A binder for this site on the rrf2-type helix-turn-helix DNA-binding domain of a transcriptional regulator had a mixed surface to cover. Leucine and proline side chains lay among small polar serines, with acidic glutamates at the edges, so nonpolar surface had to be buried close to groups that normally face water. All structures and outcomes here were computed, and none came from a binding measurement.

Target sequence: MSTSSRFAVAVHILTLLASSAEPLPSSLIAGSVGTNPALIRRLVGQLAEAGLVATTMGSTGGATLARPAASITLLEVFRVVETTALIALHQSAPNPACLVGREITGALRKVADRAQAAMDETLAGITIASMLADVERGSQRRKR

Starting minibinder, 82 residues: GDAAVRAALRALLRQYEGSANPELRLLARRYRSFNRLIDQLLAQGPSAEDRRELIDARRRIFRTYERQLRRVAREERRRGGR

In the starting model, the binder's second helix laid Phe34, Leu37 and Leu41 across a patch formed by target Leu16, Leu24 and Leu28, while binder Leu26 and Arg30 met target Glu136. The third helix ran past target Ser27 and along the loop carrying Pro25 and Glu22. Each candidate was made from, and compared with, the best design so far, called the template.

The I61L substitution, in the third helix, was predicted to bind more tightly. Isoleucine had made no steady contact with the target, whereas leucine rested against target Glu22. Moving the branch farther from the backbone probably let a side chain of the same size reach the loop. Binder Arg60 also gained a salt bridge to that glutamate, and this candidate became the template.

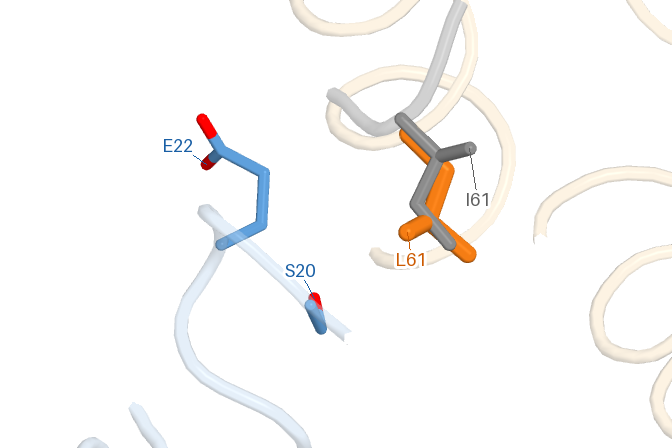
The I61L site, with the old side chain in gray, the new one in orange, and target Ser20 and Glu22 in blue. Here and below, any dashes link polar atoms that lie close in one sampled model; the text counts only contacts that most of the models share.

With E53Q/A57F/L61K, predicted affinity was lower. Binder Gln53 preserved the contacts with target Pro25 and Ser27, Phe57 extended from target Pro25 to Leu24 and Leu28, and Lys61 added a hydrogen bond to target Ser20. Binder Arg60, however, stopped packing against target Glu22. The added contacts did not bring a better result, and no single substitution could be blamed.

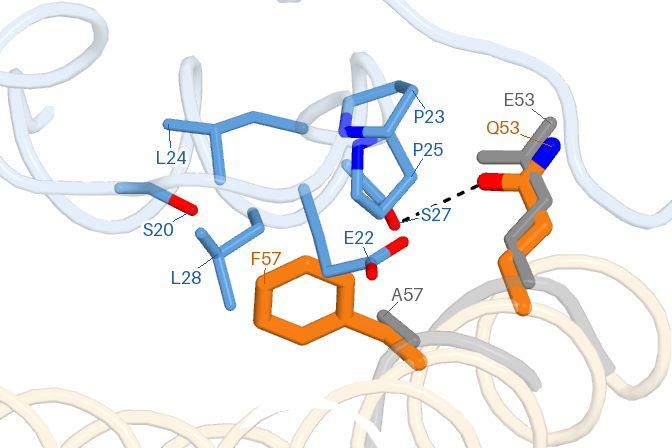
E53Q/A57F beside target Pro23, Leu24, Pro25, Ser27 and Leu28.

L37V was inferior by the score. In the second helix, leucine had lain against target Leu28 and Ser32; valine touched Leu28 and Gly31 instead. Binder Asp50 lost target Ser27, and the salt bridge from binder Arg60 disappeared. The shorter side chain may have changed how the binder sat on the target helix.

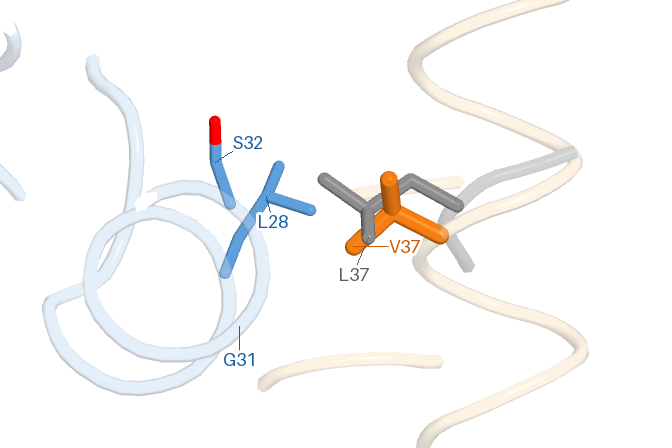
L37V with target Leu28, Gly31 and Ser32.

The R30T candidate was predicted to bind far more weakly. Arginine had lain against target Ser19 and formed a salt bridge with Glu136. With threonine, the binder adopted a different pose in which this position met target Leu99. A short, neutral side chain apparently could not replace a charge pair that helped locate the second helix.

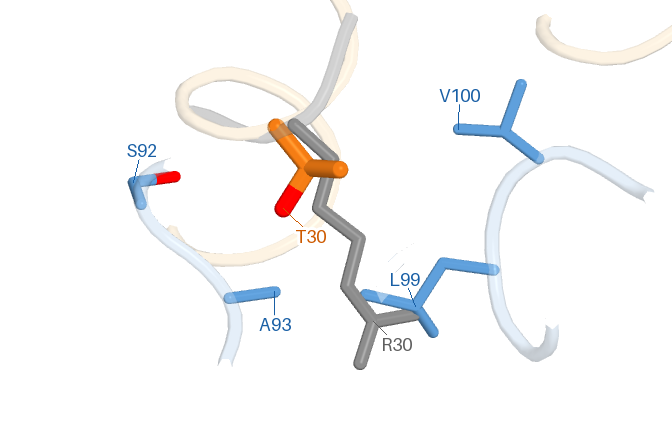
R30T near target Ser92, Ala93, Leu99 and Val100, with the old binder laid onto the new pose.

F34Y left predicted affinity about the same. Phenylalanine had nestled among target Leu16, Ser20, Leu24 and Leu28. Tyrosine gave up the leucine contacts but hydrogen-bonded to target Ser19 and to the backbone of Ser19 and Ser20. The polar gains seemed to offset the lost packing, and the template kept phenylalanine.

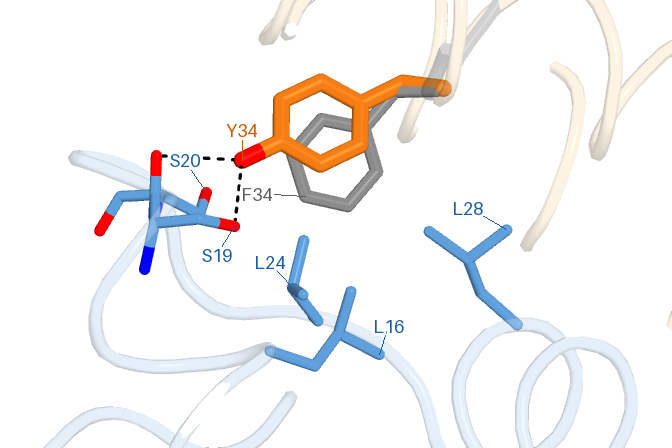
F34Y among target Leu16, Ser19, Ser20, Leu24 and Leu28.

D50E was level with the template by the score. Aspartate and glutamate both sat against target Ser27, suggesting that this end of the third helix had room for a longer acidic side chain but gained nothing from it. Aspartate stayed.

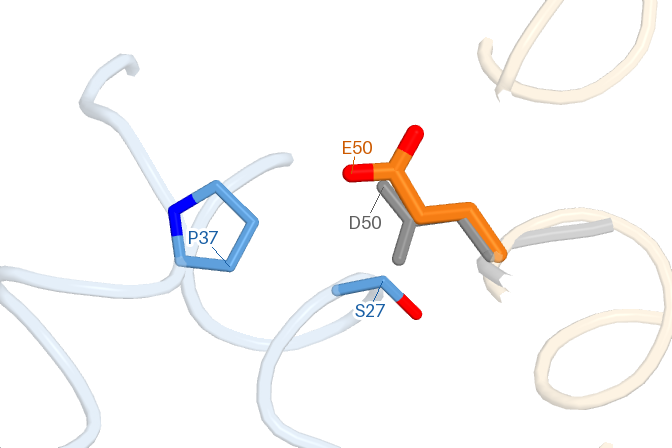
D50E beside target Ser27 and Pro37.

For R67K, predicted binding was essentially unchanged. Arginine had formed a salt bridge with target Glu22, while lysine made no lasting contact. That bridge probably contributed little, perhaps because binder Arg60 already paired with the same glutamate. The substitution was not carried forward.

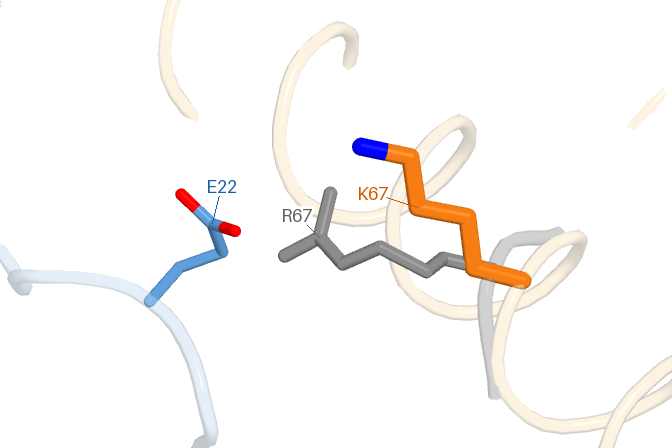
R67K and target Glu22.

R60L lowered predicted affinity. Arginine had touched target Glu22 and Thr60, paired with the Glu22 charge and donated a hydrogen bond to the backbone of target Pro23. Leucine retained only the packing against Glu22. This loop appeared to reward arginine's combination of reach, charge and hydrogen-bond donors, which a hydrocarbon side chain could not supply.

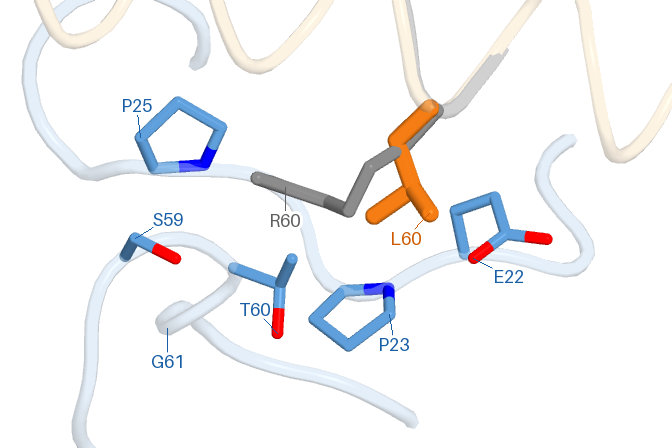
R60L with target Glu22, Pro23, Pro25, Ser59, Thr60 and Gly61.

E53Y/L54Q/L61Q was far inferior by the score. In the template, binder Glu53 had hydrogen-bonded to target Ser27 and touched Pro25, binder Leu54 had covered target Ser27 and Leu28, and binder Leu61 had met target Glu22. The candidate could not be placed reliably on the target. Making both leucines polar while adding a bulky ring plausibly spoiled the third helix's binding face, but the individual effects were unresolved.

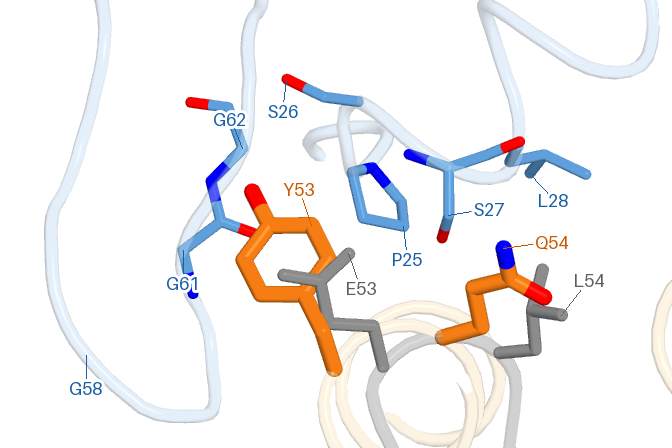
E53Y/L54Q near target Pro25, Ser26, Ser27 and Leu28, with the candidate laid onto the template's pose.

Predicted affinity for R30Y was much lower. No dependable binding arrangement emerged to replace the one in which arginine met target Ser19 and Glu136. Since both a large aromatic residue and a small polar one had fared badly here, the likely requirement was a positive charge within reach of that glutamate.

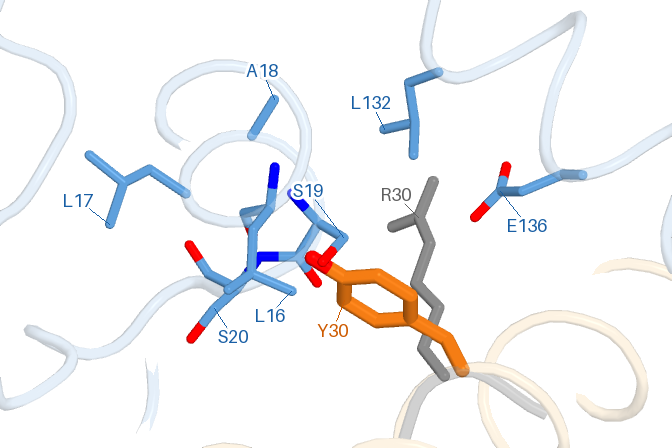
R30Y laid onto the template's pose, near target Leu16, Ser19, Leu132 and Glu136.

T64S was superior by the score and became the template. Serine, like threonine, touched target Glu22 and hydrogen-bonded to it, while binder Arg60 lost its packing and salt bridge with that residue. The threonine methyl group appeared dispensable, but the contacts did not explain the improvement.

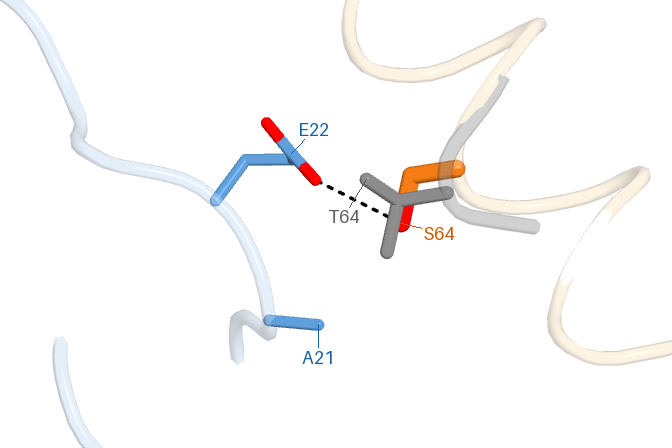
T64S beside target Ala21 and Glu22.

D50N was predicted to bind much more weakly. Aspartate had rested against target Ser27, and the similarly sized but neutral asparagine left the binder without a trustworthy pose. Together with the tolerance of glutamate, this suggested that negative charge mattered here, although the serine contact alone did not show why.

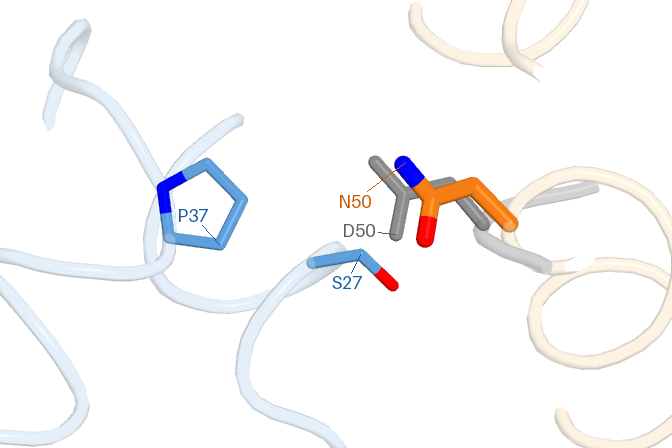
D50N near target Ser27 and Pro37, with the candidate laid onto the template's pose.

With F34Q, predicted affinity fell. The ring had packed against target Leu16, Ser20 and Leu24, whereas glutamine only grazed Ser19, Ser20 and Leu24. Binder Arg60 also lost its hydrogen bond to the target Pro23 backbone, and binder Leu61 left target Glu22. Because tyrosine had been tolerated, aromatic bulk seemed to be what kept this region seated.

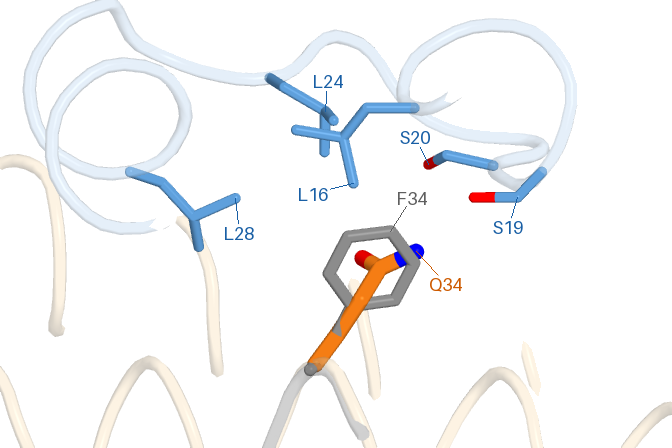
F34Q with target Leu16, Ser19, Ser20, Leu24 and Leu28.

The L26D/E53Y/R67N candidate was markedly inferior by the score. Its placement was too uncertain for new contacts to be assigned. Binder Leu26 had previously touched target Glu136, binder Glu53 had engaged target Pro25 and Ser27, and binder Arg67 had paired with target Glu22. Repulsion between the new aspartate and target Glu136 was one possible cause; the tyrosine, shared with an earlier poor candidate, was another.

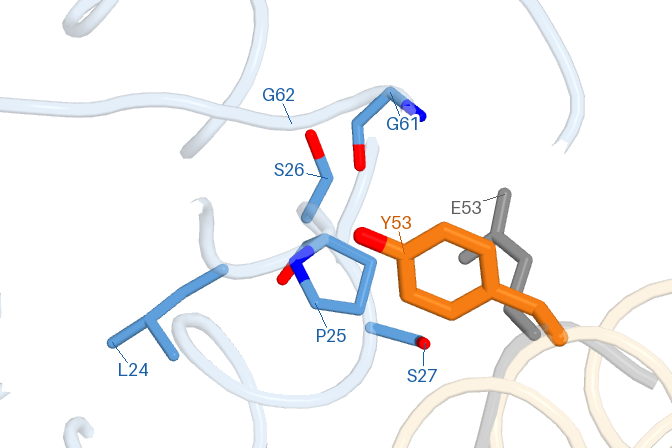
E53Y laid onto the template's pose, near target Leu24, Pro25, Ser26 and Ser27.

L54S was predicted to bind more weakly. Leucine had covered target Ser27 and Leu28, but serine scarcely reached Leu28. Nearby contacts shifted: binder Ile38 gained target Leu28, binder Leu37 replaced Leu41 against target Gly31, and binder Arg60 regained packing on target Glu22 as Arg67 lost its salt bridge. These adjustments apparently did not make up for the missing nonpolar bulk.

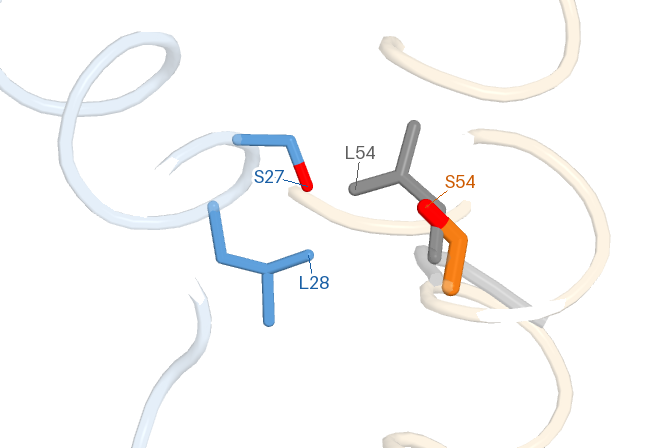
L54S beside target Ser27 and Leu28.

For L13V/L41V/S64K, predicted affinity was higher, and all three substitutions entered the template. Binder position 13, in the first helix, had no steady target contact before or after. Binder Val41 only brushed target Ser27 and Gly31, where leucine had packed against Leu28 and Gly31, and binder Ile38 now met target Leu28. Binder Lys64 lost serine's hydrogen bond but lay along target Ala21 and Glu22, while binder Arg60 recovered its packing and salt bridge with Glu22. A long, positive side chain near the acidic loop may have helped, though its effect was not isolated.

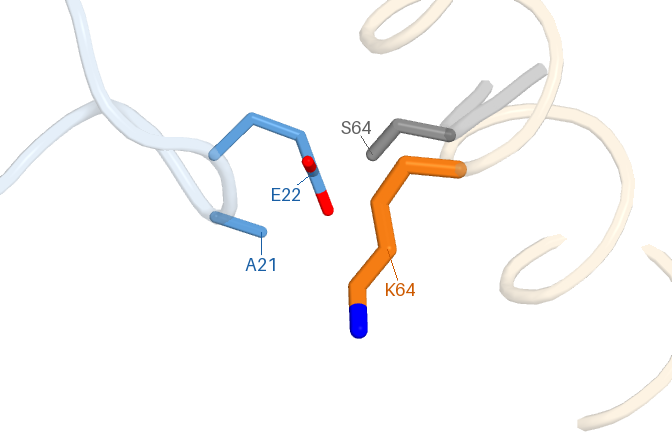
S64K with target Ala21 and Glu22.

L26E made predicted affinity far lower. Leucine had rested against target Glu136, and its replacement brought a negative charge close to that acidic residue. A new hydrogen bond to target Gln140 was probably too little to offset the repulsion. The result also fitted the poor showing of the candidate with aspartate at this position.

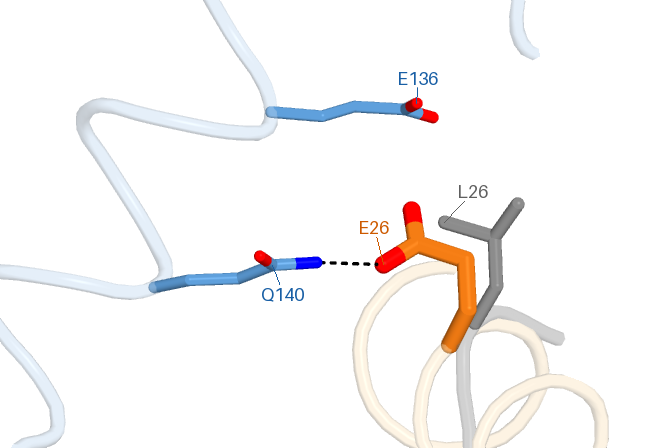
L26E beside target Glu136 and Gln140.

L61K was far inferior by the score. Lysine exchanged leucine's packing against target Glu22 for a hydrogen bond to Ser20, forming no salt bridge of its own. Binder Arg60 lost its bonds to target Glu22 and the Pro23 backbone, and binder Glu53 came away from target Pro25. Leucine's shape and nonpolar character probably helped hold the third helix against the loop. Lysine may likewise have contributed to the smaller loss with E53Q/A57F/L61K.

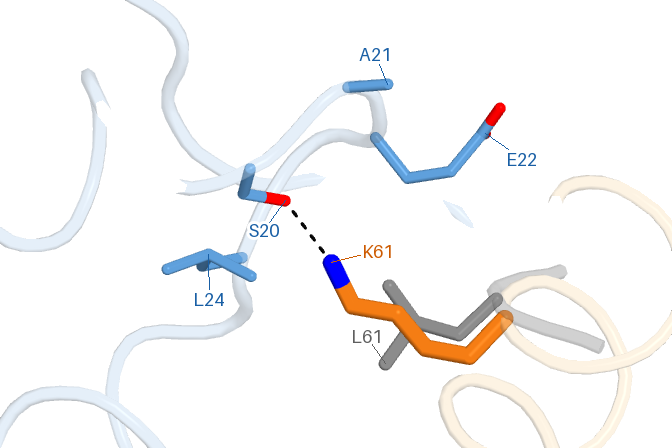
L61K among target Ser20, Ala21, Glu22 and Leu24.

D50S/E53L/R60Y was predicted to bind far more weakly. The binder moved to another pose, with its Ser50 hydrogen-bonded to the target Gly31 backbone and its Leu53 against target Gly31, Gly34 and Thr35, in place of the earlier contacts with Ser27 and Pro25. Binder Tyr60 merely skimmed target Ser27, and arginine's network along the loops was gone. Separate substitutions at binder positions 50 and 60 had already been costly, so either or both could have contributed.

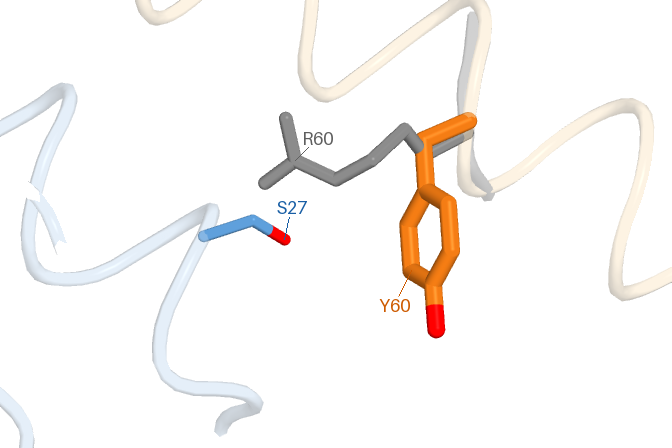
R60Y near target Ser27, with the old binder laid onto the new pose.

The best design overall carried L13V/L41V/I61L/T64K relative to the start. It was far superior to the starting design by the score, and its interface was modelled with confidence.

Final sequence: GDAAVRAALRALVRQYEGSANPELRLLARRYRSFNRLIDQVLAQGPSAEDRRELIDARRRLFRKYERQLRRVAREERRRGGR

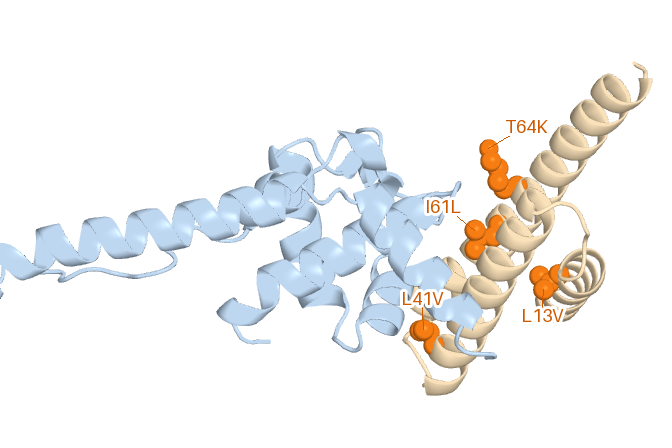
The final complex, with the target in pale blue, the binder in pale orange and the side chains that differ from the start as orange spheres.

The predictions favored a nonpolar center flanked by well-placed charges. In the center, binder position 34 needed an aromatic ring, either phenylalanine against target Leu16 and Leu24 or tyrosine bonding to the neighboring serines. Leucines at binder positions 37 and 54 covered target Leu28, and the smaller replacements lowered predicted affinity. At target Glu136, the preferred arrangement was a salt bridge from binder Arg30 with nonpolar Leu26 alongside. At the target's Glu22 loop, it was binder Arg60 for charge pairing and backbone hydrogen bonds, supported by Leu61. Binder position 50 did best with an acidic side chain of either length.

There was more latitude at binder position 67, which accepted lysine, and at position 64, where serine outscored threonine and lysine belonged to the best combination. The predictions argued against an acid at binder position 26, the loss of arginine at 30 or 60, a neutral amide at 50, and polar replacements for the ring at 34 or the leucines at 54 and 61, even where the replacement offered a new hydrogen bond.